An antibody Fv against a Brevibacillus BC1872 family protein

The target is a BC1872 family protein from Brevibacillus, possibly one domain of it: MTEQQIIETLATKVMGWKVDGIAYVMADNPDYMVGVQVANWNPLQNIADAWQLLTKLKETYRNAGIVYNDETELWECHAGYDGHSYFAIDEEGKTECEAICNAGMKAAEEMHLTKR

The starting antibody, numbered sequentially along each chain, is: VH: DVQLQESGPSLVKPSQTLSLTCSVTGDSKARRMWSWIRKFPGNRLEYMGYVNKFGETNYNPSLKSRISITRDTSKNQYYLDLNSVTTEDTATYYCANGPPEYWGQGTLVTVSA VL: DIVLTQSPATLSVTPGNSVSLSCRASQSVSFFLHWYQQKSHESPRLLIKYASLLMSGIPSRFSGSGSGTDFTLSINSVETEDFGMYFCQQDYNDLFTFGGGTKLEIK

Every structure and every effect on binding here is a computer prediction, not a measurement.

We begin with light serine 52 to leucine and light aspartate 91 to valine. The serine hydrogen-bonds to target Arg116, while the aspartate lies against target Tyr86, hydrogen-bonds to it, and reaches His84 through its backbone. This variant is far less likely to bind, by the model, so the starting design remains our reference. No reliable pose emerges, perhaps because neither greasy side chain can hydrogen-bond.

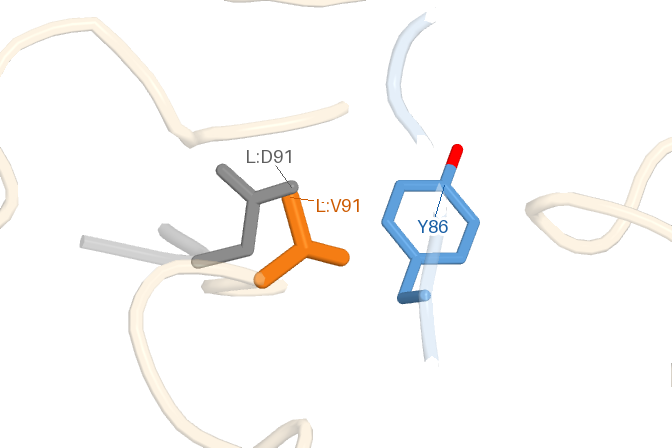
Light aspartate 91 to valine beside target Tyr86, with the old side chain gray, the new one orange and target residues blue. Only one of the repeated predictions is pictured each time, with dashes for its possible hydrogen bonds; only those that persist from model to model count as bonds in the text.

Next come heavy lysine 53 to arginine and light aspartate 91 to glutamine. We have met that aspartate at target Tyr86. The lysine forms salt bridges with target Glu76 and Asp90, hydrogen-bonds to His78 and rests against Phe87. The modelled interface deteriorates sharply, and the antibody cannot be placed with confidence. Arginine keeps the charge and glutamine stays polar, but both are larger, so shape may matter here.

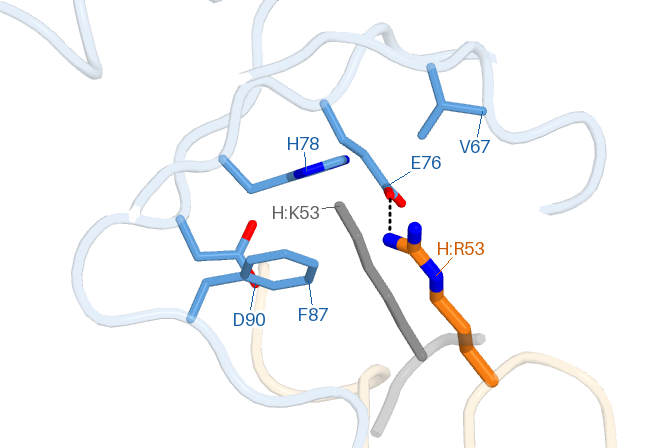
Heavy lysine 53 to arginine among target Val67, Glu76, His78, Phe87 and Asp90.

Now take heavy asparagine 52 to glutamine with heavy asparagine 58 to threonine. The first hydrogen-bonds to the backbone of target Ser85, and the second only grazes that residue. By the model, binding becomes much less likely. There is no dependable pose to inspect, though an extra methylene at 52 could push the amide out of register with the target backbone.

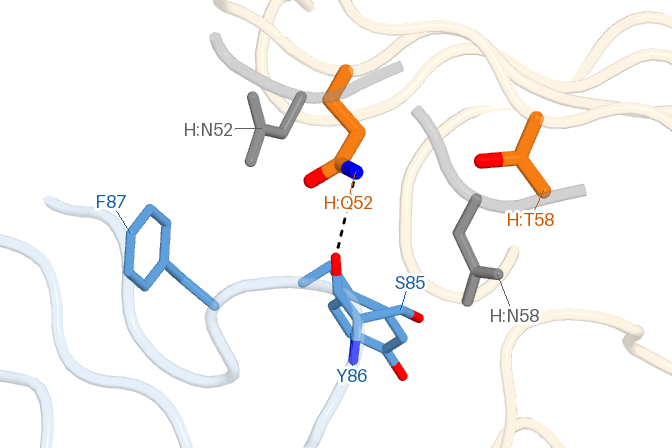
Heavy asparagine 52 to glutamine and asparagine 58 to threonine near target Ser85, Tyr86 and Phe87.

Heavy phenylalanine 54 to alanine is paired with light serine 52 to arginine. The ring sits against target Val67, His78 and Phe87, and the serine is the partner of target Arg116. The result is a far poorer modelled interface, with no settled pose. Alanine would leave that patch uncovered, and arginine would bring like charges together; either could be responsible.

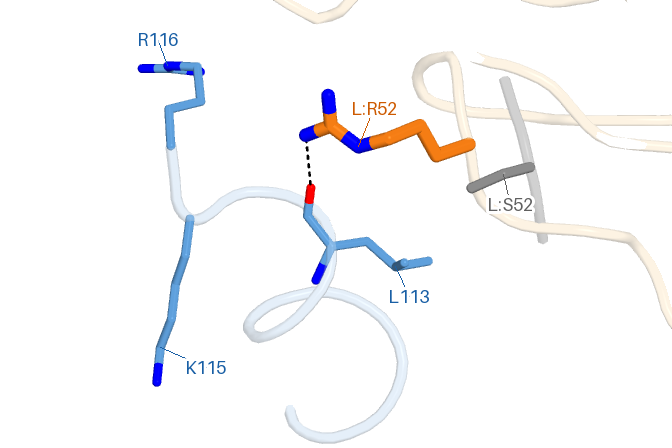
Light serine 52 to arginine near target Leu113, Lys115 and Arg116.

Consider heavy tyrosine 50 to proline and heavy lysine 53 to aspartate. The tyrosine leans on target Ser85 and hydrogen-bonds to it, backbone included, and the lysine pairs with target Glu76 and Asp90. By the model, this variant is about as likely to bind as the reference, which we keep. The pose, however, is different: heavy Pro50 meets target Leu113, and heavy Asp53 has no steady partner. So the tie does not show that the original site tolerates these mutations.

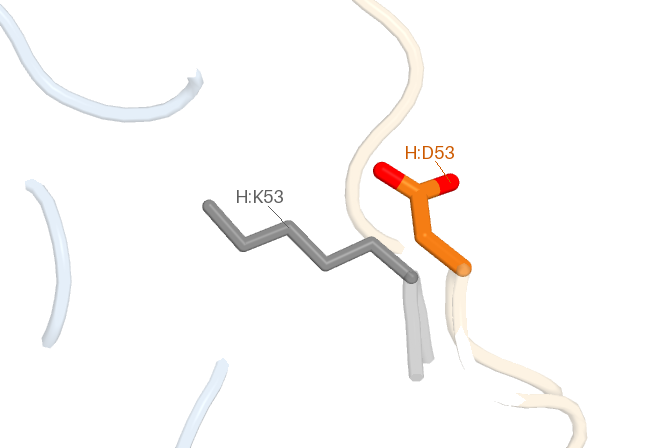
Heavy lysine 53 to aspartate, with the old binder overlaid on the variant's pose and no target residue close enough to draw.

We turn to heavy arginine 32 to histidine and light tyrosine 92 to asparagine. The arginine makes salt bridges with target Asp90 and Glu92 and hydrogen-bonds to the Asp90 backbone. The tyrosine's own backbone bonds to target His84. The modelled interface deteriorates badly, leaving no trustworthy pose. Histidine is shorter and mostly neutral, probably a poor match for these acids, although the light mutation may contribute.

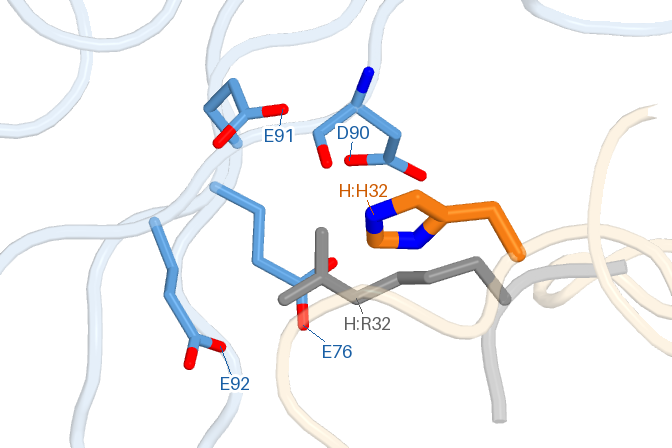
Heavy arginine 32 to histidine, overlaid on the reference pose, with target Glu76, Asp90, Glu91 and Glu92.

Another variant combines heavy arginine 32 to lysine, at those same acids, with heavy asparagine 58 to aspartate, on the fringe of target Ser85. It is less likely to bind, by the model. Heavy Lys32 still touches target Asp90, but the salt bridges and backbone bond are gone. Heavy Asp58 has no steady contact, and heavy Tyr50 loses a hydrogen bond to Ser85. Arginine's broad guanidinium group may span partners that lysine's amine cannot.

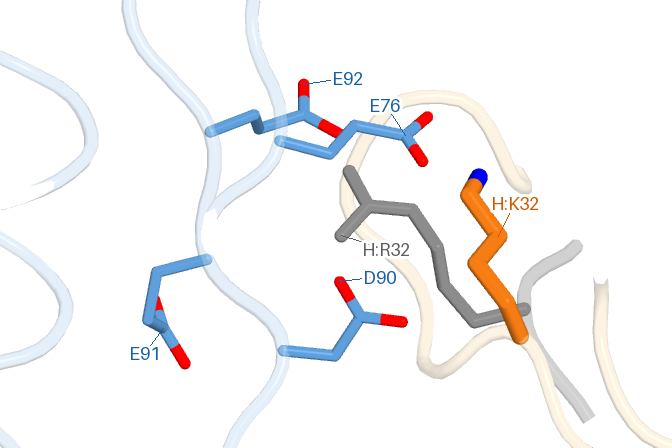
Heavy arginine 32 to lysine facing target Glu76, Asp90, Glu91 and Glu92.

On the light chain, we have phenylalanine 32 to tryptophan and leucine 53 to asparagine. The phenylalanine nestles against target Tyr81 and His84, and the leucine against target Leu113. The model rates binding far less likely and finds no convincing pose. Tryptophan may crowd its neighbours, while asparagine gives up a hydrophobic pairing.

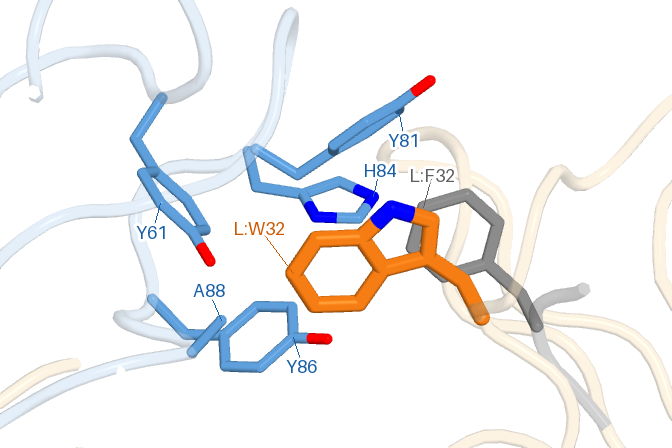
Light phenylalanine 32 to tryptophan with target Tyr61, Tyr81, His84, Tyr86 and Ala88.

Heavy arginine 32 to lysine returns, now with light phenylalanine 32 to leucine, so one mutation faces target Asp90 and Glu92, the other Tyr81 and His84. The modelled interface is much worse, and the pose is uncertain. This drop exceeds that of the earlier lysine variant, which hints that the light chain's ring matters, though the companion mutations differ.

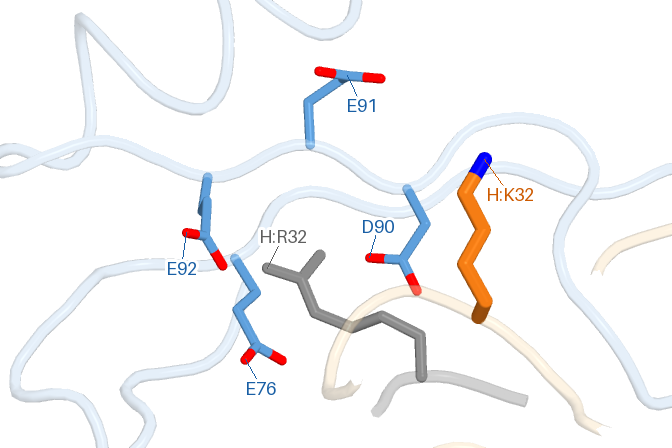
Heavy arginine 32 to lysine beside target Glu76, Asp90, Glu91 and Glu92.

Then come light leucine 53 to tyrosine and light aspartate 91 to serine, replacing partners of target Leu113 and Tyr86 respectively. Binding is far less likely, by the model, and no firm pose appears. Valine, glutamine and serine at light 91 have all accompanied large losses. That suggests a role for the carboxylate, but none was tested alone.

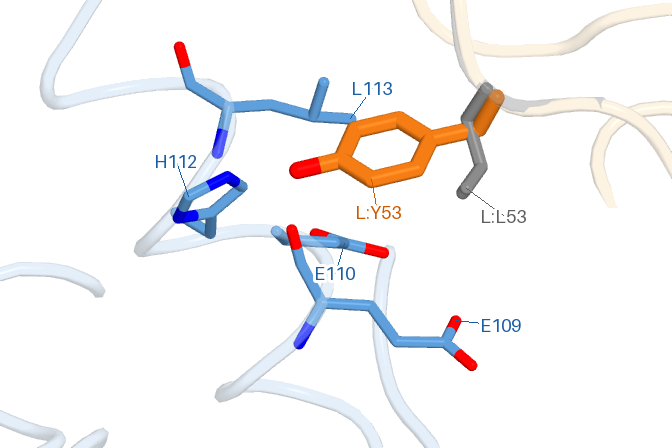
Light leucine 53 to tyrosine, overlaid on the reference pose, near target Glu109, Glu110, His112 and Leu113.

Now for heavy glycine 98 to isoleucine and light serine 30 to aspartate. Neither original residue has a steady target contact. The modelled interface improves, and this variant becomes the reference, carrying both mutations forward. Heavy Ile98 settles against target Tyr86, while light Asp30 has no steady partner. Heavy Lys29 gains close contact with target Glu91, and heavy Met33 with Phe87, although heavy Tyr50 loses a hydrogen bond to Ser85. Hydrophobic bulk beside Tyr86 is a plausible explanation, but we cannot separate the two mutations.

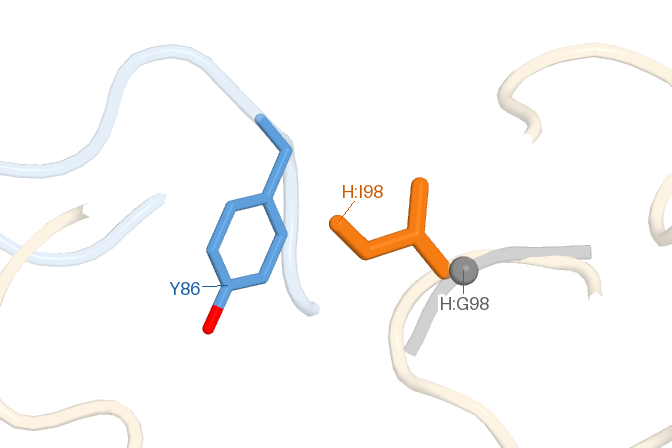
Heavy glycine 98 to isoleucine beside target Tyr86.

On this background we try heavy aspartate 27 to lysine and heavy lysine 53 to arginine. The aspartate sits near the like charge of target Glu92, and the lysine engages target Glu76, His78, Phe87 and Asp90. By the model, the variant is much less likely to bind. Heavy Lys27 finds no steady partner. Heavy Arg53 keeps the salt bridges but loses the His78 hydrogen bond and the Phe87 contact. Heavy Ser28 and Lys29 let go of target Glu92 and Glu91, and gains elsewhere, such as heavy Arg31 against Glu76, apparently do not compensate. Matching charges seems insufficient when the fit shifts.

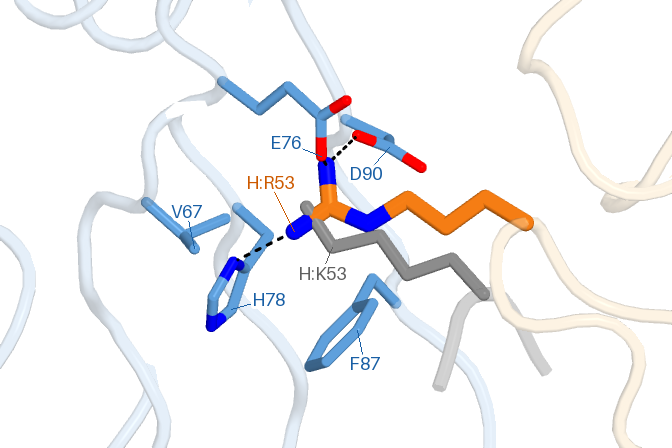
Heavy lysine 53 to arginine with target Val67, Glu76, His78, Phe87 and Asp90.

Next are light lysine 49 to histidine and light aspartate 94 to threonine. In the reference, this framework lysine forms a salt bridge with target Glu110, and the aspartate lies against target His84 and hydrogen-bonds to Ser85 and its backbone. The modelled interface deteriorates severely, with no credible pose. Each mutation largely removes a charge, and the pairing with Glu110 or the hold on Ser85 may go with it.

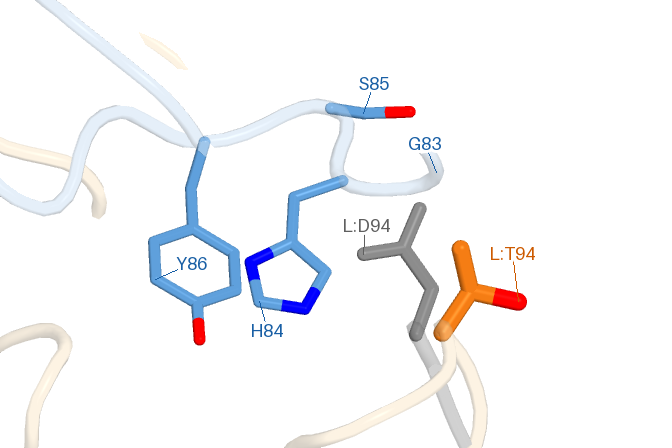
Light aspartate 94 to threonine, overlaid on the reference pose, near target Gly83, His84, Ser85 and Tyr86.

Each chain has a tyrosine at 50, and here we make heavy tyrosine 50 to tryptophan and light tyrosine 50 to glycine. The heavy one covers target Ser85 and Tyr86 and bonds to the Ser85 backbone; the light one rests on target Tyr81 and Glu110. The model makes binding far less likely. Tryptophan keeps the packing without the hydrogen bond, and glycine has no steady contact. Heavy Asn52 also loses its bond to Ser85, and light Phe31 leaves Tyr81. Both the hydroxyl and the aromatic cover on Tyr81 may matter.

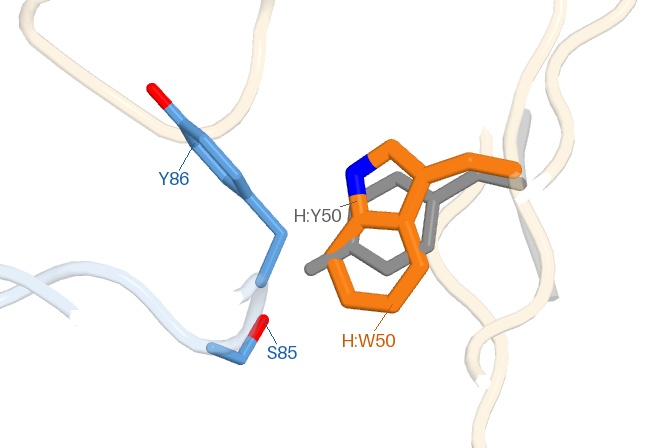
Heavy tyrosine 50 to tryptophan beside target Ser85 and Tyr86.

Heavy isoleucine 98 to glycine comes with light phenylalanine 96 to tyrosine. Both existing side chains press against target Tyr86. A much poorer modelled interface results. Glycine loses the contact, and the new tyrosine only brushes Tyr86. Heavy Met33 leaves target Phe87, and heavy Lys53 loses its His78 hydrogen bond and its packing against Asp90. This fits a need for hydrophobic enclosure of Tyr86, though the reversal at 98 is not isolated.

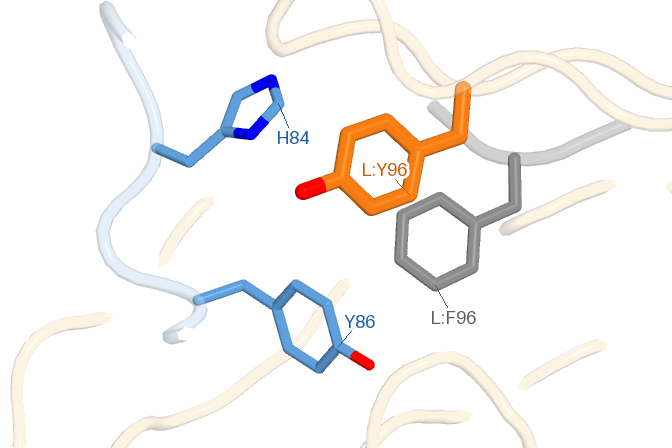
Light phenylalanine 96 to tyrosine near target His84 and Tyr86.

Now consider heavy serine 28 to glycine and light phenylalanine 32 to tyrosine. The serine hydrogen-bonds to target Glu92, and the ring lies against target Tyr81 and His84. The variant is less likely to bind, by the model. Light Tyr32 preserves the ring contacts and adds a hydrogen bond to target Arg116, but the bond to Glu92 disappears and heavy Lys29 no longer lies against Glu91. The loss in the heavy loop may outweigh the new bond.

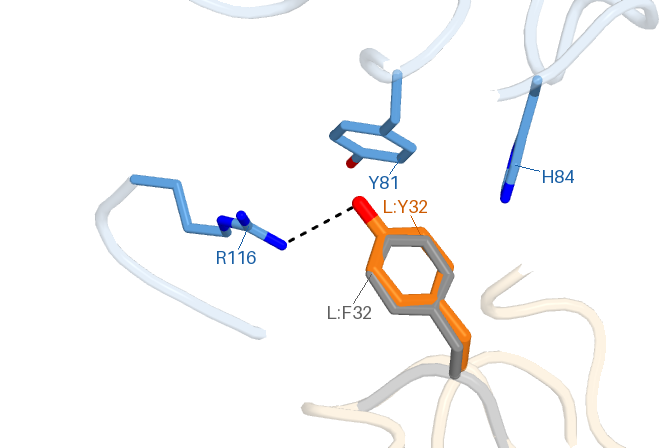
Light phenylalanine 32 to tyrosine with target Tyr81, His84 and Arg116.

We move to heavy glutamate 56 to isoleucine and light asparagine 93 to arginine. The glutamate has no steady contact, and the asparagine just skims target His84. By the model, this variant is more likely to bind, and it takes over as the reference with both mutations. Heavy Ile56 grazes target Ser85, and light Arg93 grazes Gly83 and His84. Light Tyr92 loses its backbone bond to His84, and light Asp94 a bond to Ser85. These contacts do not explain the gain. Making the antibody less negative near an acidic target might help, but that is conjecture.

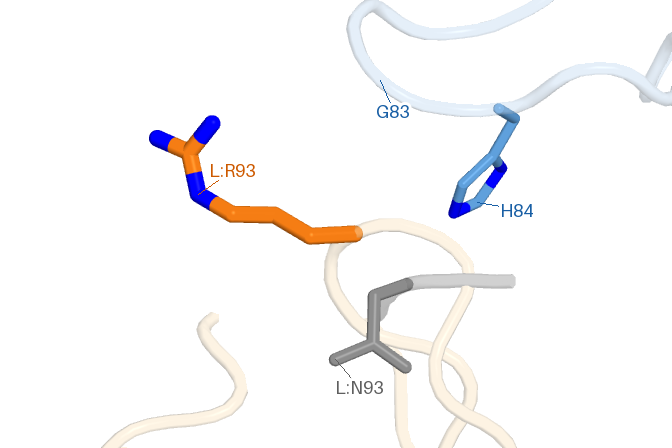
Light asparagine 93 to arginine near target Gly83 and His84.

On either side of that arginine, we make light tyrosine 92 to asparagine and light aspartate 94 to glutamate. The tyrosine now only skims target His84, while the aspartate lies against it and bonds to the Ser85 backbone. The modelled interface deteriorates, and the reference stands. Light Asn92 remains marginal, and light Glu94 merely brushes target Gly83. With the charge unchanged, the longer side chain probably misses the geometry that aspartate fits.

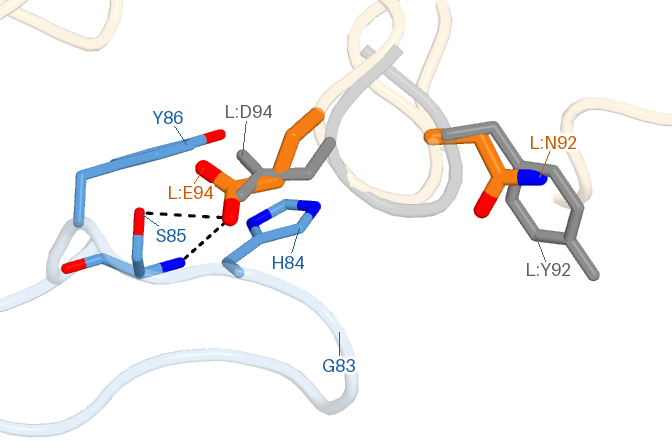
Light tyrosine 92 to asparagine and aspartate 94 to glutamate near target Gly83, His84, Ser85 and Tyr86.

The best design overall therefore carries heavy Ile56 and Ile98 with light Asp30 and Arg93: VH: DVQLQESGPSLVKPSQTLSLTCSVTGDSKARRMWSWIRKFPGNRLEYMGYVNKFGITNYNPSLKSRISITRDTSKNQYYLDLNSVTTEDTATYYCANIPPEYWGQGTLVTVSA VL: DIVLTQSPATLSVTPGNSVSLSCRASQSVDFFLHWYQQKSHESPRLLIKYASLLMSGIPSRFSGSGSGTDFTLSINSVETEDFGMYFCQQDYRDLFTFGGGTKLEIK

By the model, it is far more likely to bind than the starting antibody, although confidence in its interface is only moderate. In this complex, light Asp30 forms a salt bridge with target Arg116, and heavy Arg32 also reaches target Glu76.

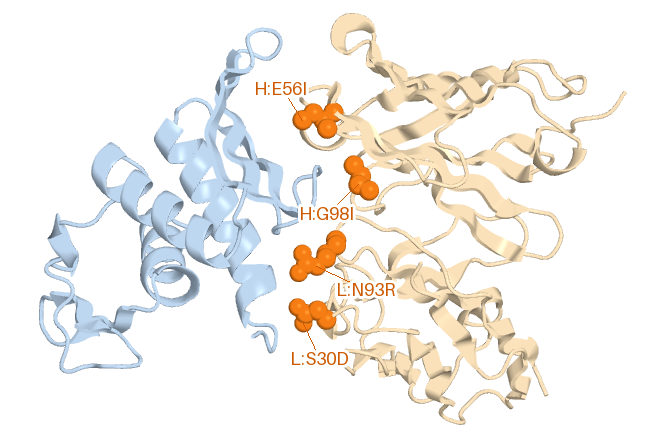
The whole final complex, with the target pale blue, the binder pale orange and side chains that differ from the start as orange spheres.

So what does this target want? With mutations always tested in pairs, each preference is an inference. The predictions favor hydrophobic side chains around target Tyr86, from heavy Met33, Ile98 and Pro99 and light Phe96. For the loop from target His84 to Tyr86, they favor hydrogen-bonding partners of the right length: heavy Tyr50 and Asn52, and light Asp91 and Asp94.

At the target's acidic patch of Glu76, Asp90, Glu91 and Glu92, they favor arginine at heavy 32, lysine at heavy 29 and 53, and the hydroxyl of heavy Ser28. Next door, heavy Phe54 covers target Val67, His78 and Phe87. On the light side, the preferred design sets the rings of Phe31, Phe32 and Tyr50 against target Tyr81, with light Leu53 on target Leu113 and light Lys49 opposite target Glu110.

The predictions argue against stripping away those rings and charges, and against assuming that lysine and arginine, or aspartate and glutamate, are interchangeable. They favor keeping the established contacts and building at positions that have little or no contact with the target.